Interviewer: The target is the small ribosomal subunit protein bS6 from Pseudomonadota: MRHYEIVFLVHPDQSEQVPAMIERYRSSIEGADGKIHRLEDWGRRQLAYQINKVHKAHYVLMNIECGQETLDEIENAFRFNDAVIRHLTIRRDEAVTEPSPLAKSKEEREERSERRPPASSESESQESADEDEAESDDAEG

The starting design is a 73-residue minibinder: GELEEFYAYLLREARDAPLARDMAEAFYKQMKEVQERYSPEEAERIFREQAEGFLPIAEDIALAERLEREARQ

Structure prediction before any mutation:
């Protein structure tokens, strides 16, 4: 097994598919004894390069550990999903688990939660990929 | 060579973008391994194909990091 860093960009009109796509990839990875070491949903962000009249895309970052067959399945799913407008895979030497600079900070999450607490309860910032379980139907391959 | 020139370009474009710079370094290391495993001609072909896919995403990430920094000021 090897470590990979994947970034994929989803057409902004198809942002609602992202949780299902992530869950599908998670199932493929974990179903073959792989692991997801970091998963960050960066939301819709501006493109430096306009792609076919699109100025924004929904970005997802994944750091995974998997075999070549699983990687091929995921890359095939990107190729056959018209909602994925761009993707990149880079091999890494080790697991990457540290939140990226583009992840929302724990401070920012705690501040948002604390604005409305009737009791001083701590918000746990361990919700990485919780949204990924909503749907699973866009991988093809 | 062309790989080193591309890497230098990426580092300039991502001067204040640590995530983009980290990805550029990983890309550079991956391409150096390709140079070790393949003939020079094959390695150059692989590099050009991979760089074509890498560049726009690296620039997108660098832009995102810049906008995040500016929003915090």
């Amino acid at each position: 097994m090897r470590h990979y860093e994947i970034v994929f960009l989803v057409h902004p009109d198809q942002s609602e598919q992202v949780p299902a796509m992530i869950e599908r990839y998670r199932s493929s990875i974990e179903g073959a004894d792989g692991k997801i070491h970091r998963l960050e949903d960066w939301g819709r962000r501006q493109l430096a390069y306009q792609i076919n009249k699109v100025h924004k895309a929904h970005y997802v970052l994944m750091n995974i550990e998997c075999g070549q067959e699983t990687l091929d399945e995921i890359e095939n799913a990107f190729r056959f999903n018209d909602a994925v407008i761009r993707h990149l895979t880079i091999r890494r030497d080790e697991a990457v688990t540290e939140p990226s600079p583009l992840a929302k900070s724990k401070e920012e999450r705690e501040e948002r939660s604390e604005r409305r607490p009737p009791a001083s309860s701590e918000s746990e910032s361990q919700e990485s990929a919780d949204e990924d379980e909503a749907e699973s139907d866009d991988a093809e391959g | 060579g062309e790989l080193e020139e591309f890497y230098a370009y990426l580092l300039r474009e991502a001067r204040d973008a640590p995530l983009a710079r980290d990805m550029a370094e990983a890309f550079y290391k991956q391409m150096k391994e390709v140079q070790e495993r393949y003939s020079p001609e094959e390695a150059e072909r692989i590099f050009r194909e991979q760089a074509e896919g890498f560049l726009p995403i690296a620039e997108d990430i660098a832009l995102a990091e810049r906008l995040e920094r500016e929003a915090r000021q």

Where do they meet?

Designer: The binder's second and third helices lie across the target's sheet, covering hydrophobic target residues such as Val7, Trp42, Leu88 and Ile90. Around these are several arginines, a loop carrying Leu47, Ala48 and Tyr49, and a helix carrying Leu102. All structures and binding outcomes here are computed predictions, not experimental findings.

Interviewer: What does Leu55→His, in the binder's third helix, do to binding?

Designer: Leu55 has no stable contact with the target, yet the mutation weakens predicted binding. Histidine finds no partner either, and binder Asp60 gains a salt bridge to target Arg86, so the contacts don't explain the loss. The starting sequence remains the working design, the one each variant is built on.

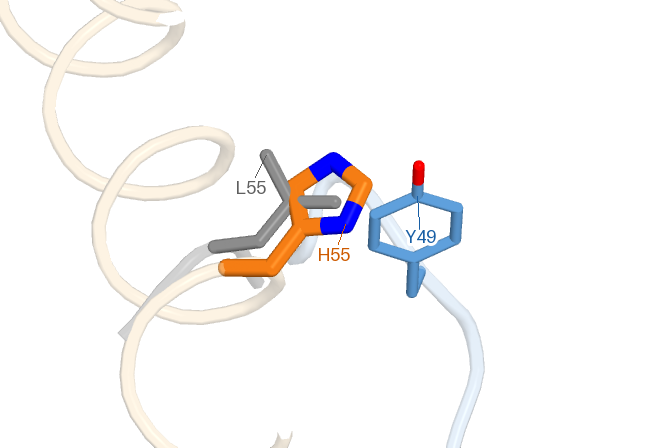
Leu55→His near target Tyr49, with the old side chain gray, the new one orange and target residues blue. Dashes in these pictures mark polar contacts in a single prediction; the text counts only contacts that most of the models share.

Interviewer: Which direction does binding move with Glu2→Leu/Glu33→Asp/Asp60→Leu?

Designer: Glu2 has no steady partner, Glu33 pairs with target Arg91, and Asp60 rests against target Leu47 and Tyr59, hydrogen bonding to Tyr59 and the Ala48 backbone. Predicted binding moves sharply downward. Leu2 stays unengaged and Asp33 keeps the salt bridge, while Leu60 fits against the loop without either hydrogen bond. That loss may matter, though the mutations aren't separated.

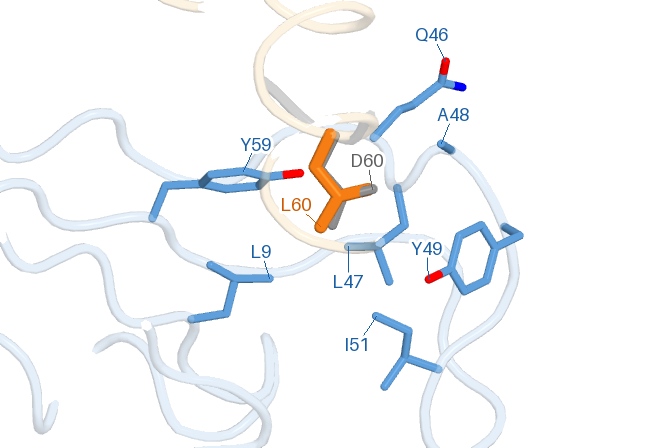
Asp60→Leu among target Leu47, Ala48 and Tyr59, with the old binder overlaid on the new pose.

Interviewer: True or false: with Ala64→Val, the binder no longer binds as well as the working design.

Designer: Ala64, in the third helix, touches only target Leu102. False; it is predicted to bind better. Valine also reaches target Arg45 and Tyr59, while binder Ile61 picks up target Val7 and binder Leu67 meets target Gln46. The larger side chain probably fills spare room, outweighing Asp60's lost hydrogen bond to Tyr59. This becomes the working design.

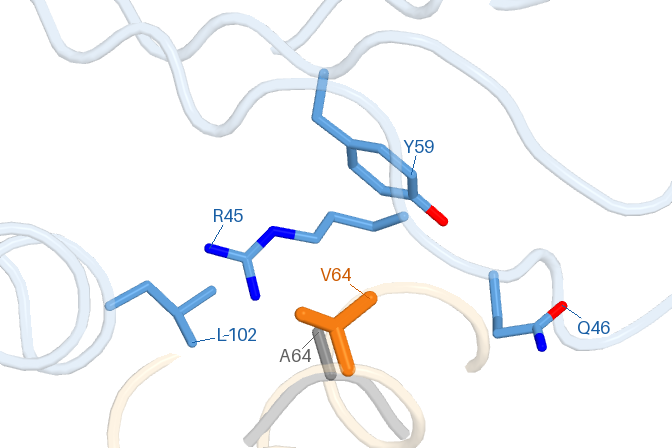
Ala64→Val with target Arg45, Gln46, Tyr59 and Leu102.

Interviewer: What does Phe54→Arg do to binding?

Designer: Phe54 lies on target Leu88 and Ile90. The mutation greatly weakens predicted binding, and the binder can't be placed reliably. A charged side chain probably makes a poor cover for this hydrophobic part of the sheet.

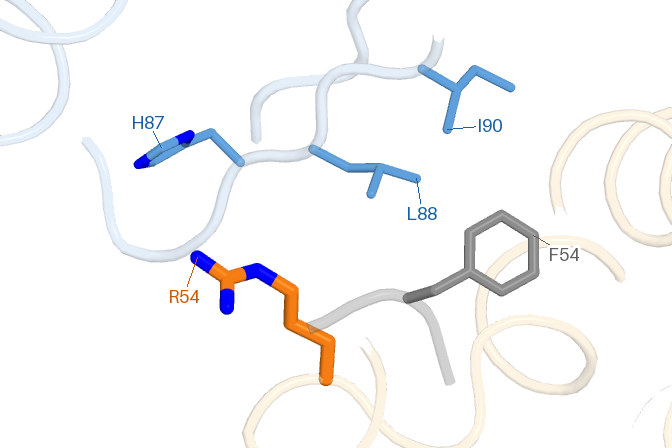
Phe54→Arg overlaid on the earlier pose, beside target His87, Leu88 and Ile90.

Interviewer: Which way does binding go with Glu33→Asp/Ile57→Met/Ile61→Val?

Designer: Glu33 pairs with target Arg91, Ile57 covers target Val7 and Arg86 through Leu88, and Ile61 meets target Val7 and Trp42. Steeply downward, in the prediction. Asp33 keeps its pairing and Met57 adds target Leu9, but Val61 loses steady contact, and binder Met23 leaves target Ile90. Shortening residue 61 may open a gap, although it can't be blamed alone.

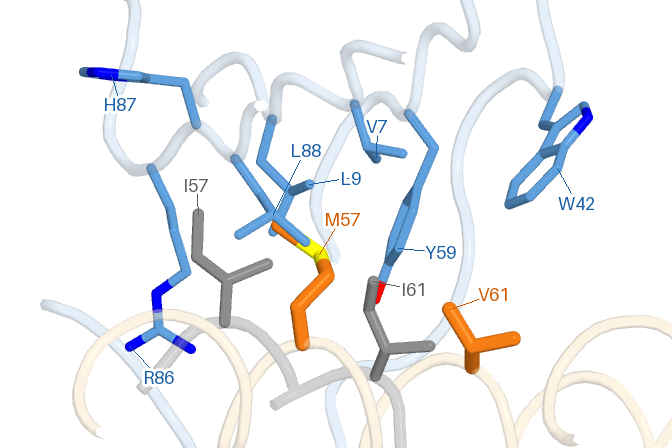
Ile57→Met/Ile61→Val with target Val7, Leu9, Trp42 and Leu88.

Interviewer: True or false: Gly53→Ile leaves the binder binding less well than the working design.

Designer: Gly53 only grazes target Leu88. True, it is expected to bind less well. Isoleucine merely brushes target His87 and Leu88, and binder Glu59 gains a hydrogen bond to target Tyr49. These contacts offer no clear reason for the decline.

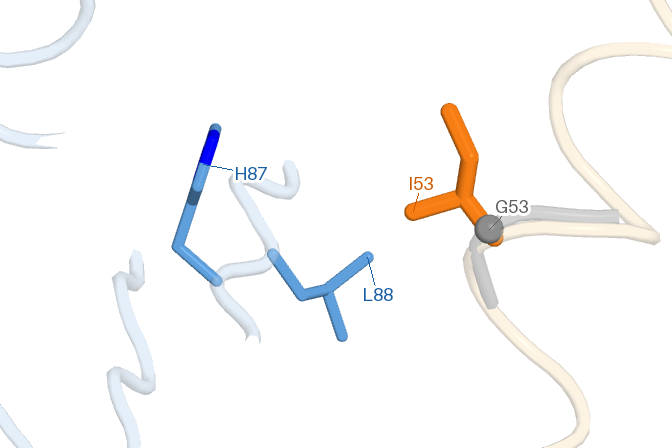
Gly53→Ile beside target His87 and Leu88.

Interviewer: What does Glu65→Arg/Glu68→Gln/Arg72→Lys do to binding?

Designer: Both glutamates touch target Leu102, Glu68 forms a salt bridge with target Arg45, and Arg72 forms one with target Glu108. Predicted binding is far weaker, with no dependable bound arrangement. Removing two negative charges and adding a positive one plausibly suits this arginine-bearing region badly.

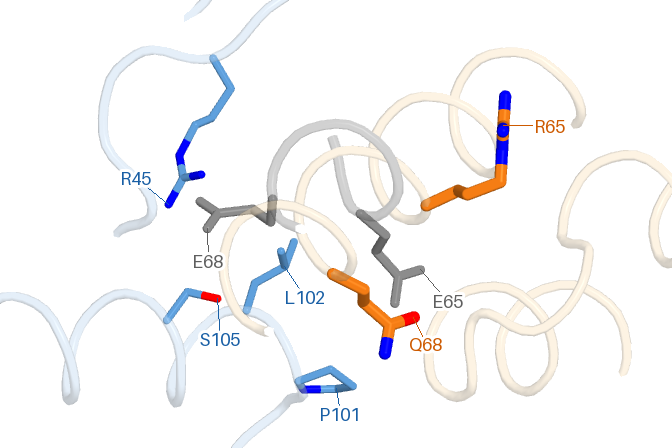
Glu65→Arg/Glu68→Gln overlaid on the earlier pose, near target Arg45, Pro101, Leu102 and Ser105.

Interviewer: Which direction does binding move with Glu65→Val alone?

Designer: Glu65 leans on target Leu102. Far downward, by prediction, and the binder's placement becomes uncertain. So a hydrophobic neighbour doesn't guarantee that a hydrophobic replacement helps. The lost charge could matter, as could valine's shorter reach or lower preference for helices.

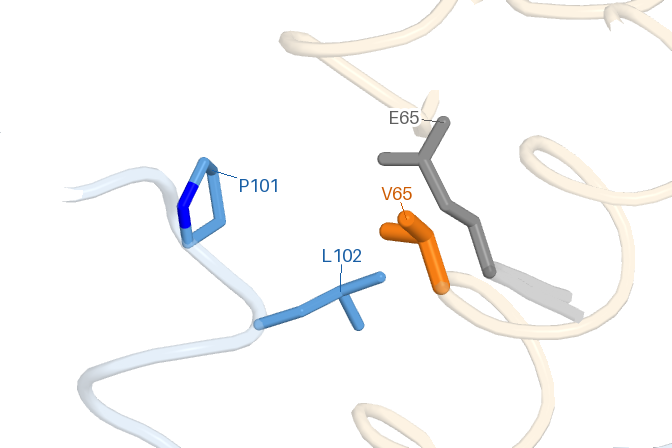
Glu65→Val beside target Pro101 and Leu102.

Interviewer: True or false: with Asp60→Val, binding falls short of the working design's.

Designer: In the working design, Asp60 touches target Leu47 and Tyr59, hydrogen bonds to the Ala48 backbone and pairs with Arg86. True, predicted binding falls far short, and no trustworthy pose emerges. Valine can make neither polar interaction, which is the likely cost.

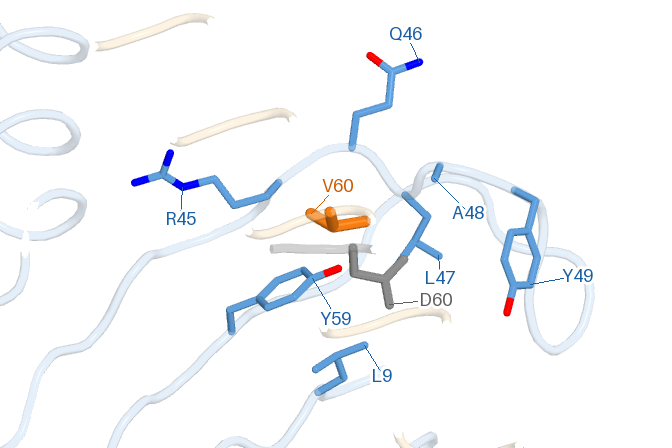
Asp60→Val among target Leu47, Ala48, Tyr49 and Tyr59.

Interviewer: What does Asp22→Pro/Ala26→Ser/Pro56→Ile do to binding?

Designer: On the second helix, Asp22 forms a salt bridge with target Arg92 and Ala26 sits against it. Pro56, on the third, touches target Arg86. The variant greatly weakens modelled binding. Ser26 hydrogen bonds to Arg92 and Ile56 still meets Arg86, but the salt bridge goes, and binder Leu19 loses target Pro101. Proline may also disturb the second helix.

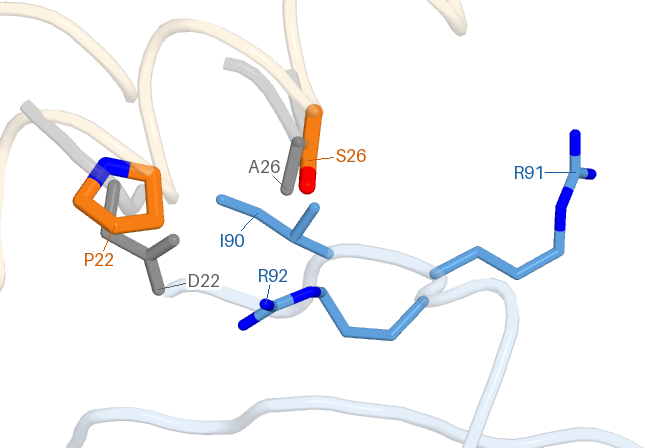
Asp22→Pro/Ala26→Ser with target Ile90, Arg91 and Arg92.

Interviewer: Where does binding move with Gln30→His/Leu63→Arg/Glu68→Met?

Designer: Gln30 hydrogen bonds to the backbone of target Arg91, Leu63 lies against target Gln46 and Ala48, and Glu68 engages target Arg45 and Leu102. Computed binding moves a long way down. The pose is too uncertain to read, but losing an acid and adding an arginine near target Arg45 may be unfavorable.

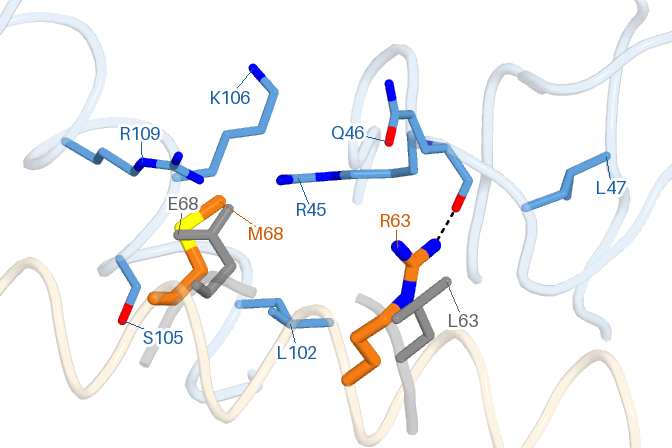
Leu63→Arg/Glu68→Met with target Arg45, Gln46, Leu102 and Arg109.

Interviewer: True or false: with Asp60→Ala, the binder holds the target less well.

Designer: Asp60, again, links the target's loop with its Tyr59 and Arg86. True, much less well in the prediction. Alanine keeps only Tyr59. Binder Ile57 gains target Leu9, but binder Pro56 and Leu63 lose target Arg86 and Gln46, respectively. Since even a small replacement fares badly, missing polar interactions seem a better explanation than crowding.

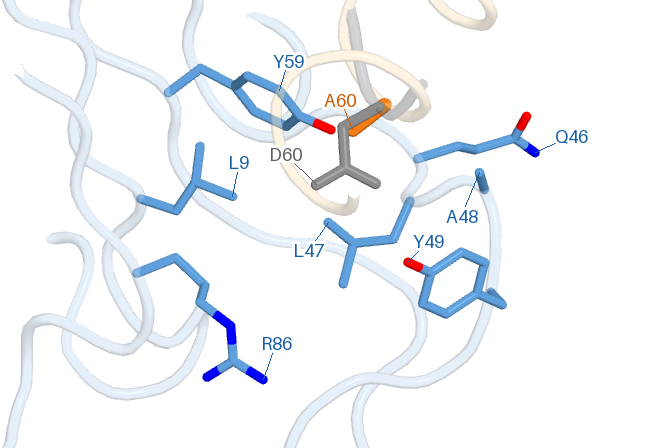
Asp60→Ala with target Leu47, Ala48, Tyr59 and Arg86.

Interviewer: What does Asp60→Tyr/Leu63→Ile/Glu65→Met do to binding?

Designer: Asp60 and Leu63 hold the target's loop around Ala48, and Glu65 meets target Leu102. Predicted binding weakens severely, leaving no credible pose. Tyrosine may be too long for the backbone bond, but positions 60 and 65 are each sensitive alone, so either could be responsible.

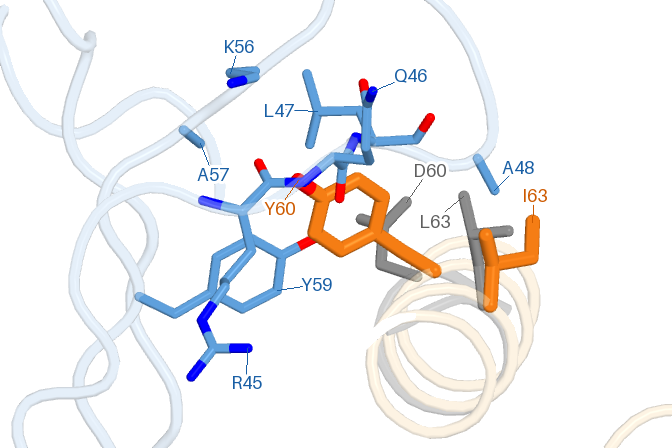
Asp60→Tyr/Leu63→Ile overlaid on the earlier pose, near target Gln46, Leu47, Ala48 and Tyr59.

Interviewer: Which direction does binding move with Glu33→Asp/Asp60→His/Leu63→Tyr?

Designer: Glu33 pairs with target Arg91 but sits near the like-charged target Asp93. Asp60 bonds to the loop backbone, and Leu63 touches target Gln46 and Ala48. Predicted binding moves upward. Asp33 keeps its salt bridge without the close approach to Asp93. His60 gives up the Arg86 pairing but retains the Ala48 hydrogen bond, nestling among target Leu47, Ala48, Tyr49, Ile51 and Tyr59. Tyr63 adds Leu47.

The rings probably cover more of the loop while preserving its polar anchor, though no single mutation can take the credit. All three join Val64 in the working design.

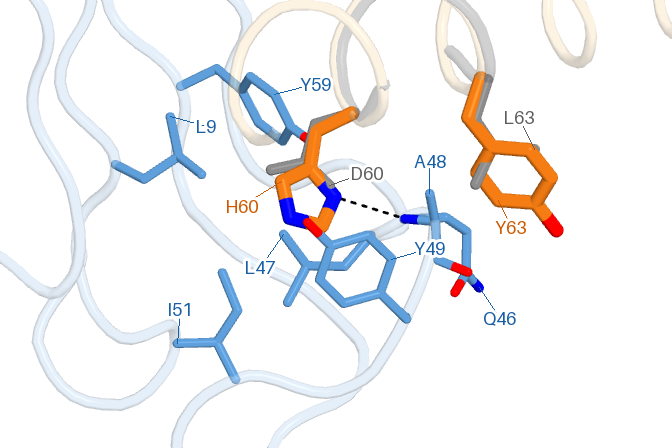
Asp60→His/Leu63→Tyr with target Gln46, Leu47, Ala48, Tyr49, Ile51 and Tyr59.

Interviewer: True or false: with Met23→Arg/His60→Asp/Tyr63→Leu, the binder no longer binds as well as this working design.

Designer: Met23 rests on target Val7 and Ile90, while His60 and Tyr63 cover the loop. True, it is predicted to bind less well. Arg23 keeps Ile90 and trades Val7 for a salt bridge with target Glu5. Loop coverage shrinks, binder Ile61 also loses Val7, and binder Glu68 loses a salt bridge to target Arg109. This fits the rings being useful, though Arg23 clouds the comparison.

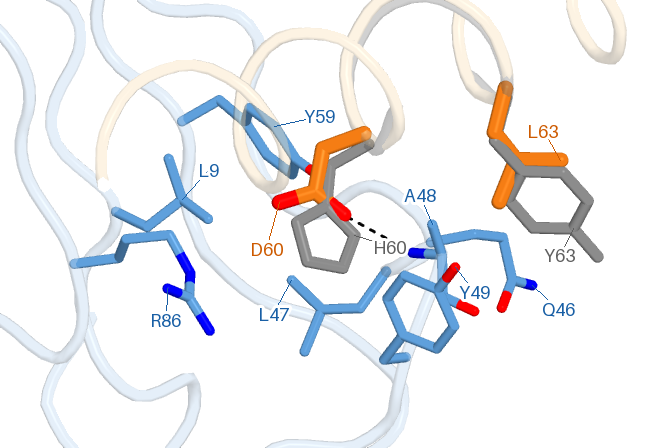
His60→Asp/Tyr63→Leu with target Gln46, Leu47, Ala48, Tyr49 and Tyr59.

Interviewer: What does Pro18→Tyr/Pro56→Leu/Tyr63→Lys do to binding?

Designer: Pro18 sits against target Pro101, Pro56 skims target Tyr49, and Tyr63 spans target Gln46 through Ala48. Expected binding becomes much weaker. Tyr18 has no lasting contact, Leu56 makes only glancing ones, and Lys63 retains just Ala48. Binder Leu19 also loses Pro101. Thinner packing on both the target's loop and its helix is the probable cause.

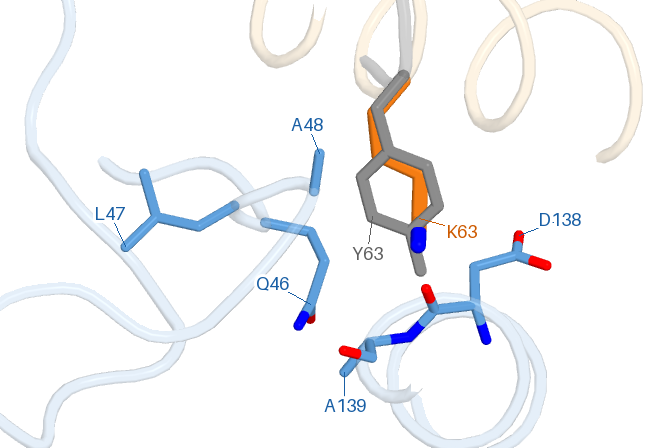
Tyr63→Lys near target Gln46, Leu47 and Ala48, with the old binder overlaid on the new pose.

Interviewer: Which design comes out best overall?

Designer: The one carrying Glu33→Asp/Asp60→His/Leu63→Tyr/Ala64→Val. It is predicted to bind far better than the start, with a confidently modelled interface: GELEEFYAYLLREARDAPLARDMAEAFYKQMKDVQERYSPEEAERIFREQAEGFLPIAEHIAYVERLEREARQ

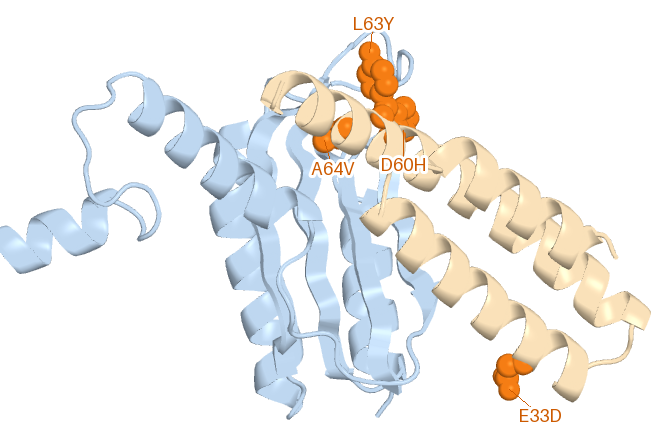
The final complex, with the target pale blue, the binder pale orange and side chains that differ from the start as orange spheres.

Interviewer: So what does this target want from a binder?

Designer: The predictions favor hydrophobic cover for the sheet, supplied by binder Leu19, Met23, Phe54, Ile57 and Ile61. At position 64 they prefer valine to alanine, the only gain traced to a single mutation. At the target's loop, they favor a residue 60 that hydrogen bonds to the Ala48 backbone, either aspartate or histidine, with histidine alongside Tyr63 in the best combination.

Around that core, the favored design sets binder Asp22, Asp33 and Glu68 against target arginines, bonds Gln30 to the target backbone and keeps Glu65 beside target Leu102.

The predictions argue against arginine at 54, alanine or valine at 60 and valine at 65, and less strongly against isoleucine at 53 or histidine at 55. Shortening Ile61 or removing the acids at 22 and 68 also looks risky, though that evidence comes only from combined mutations.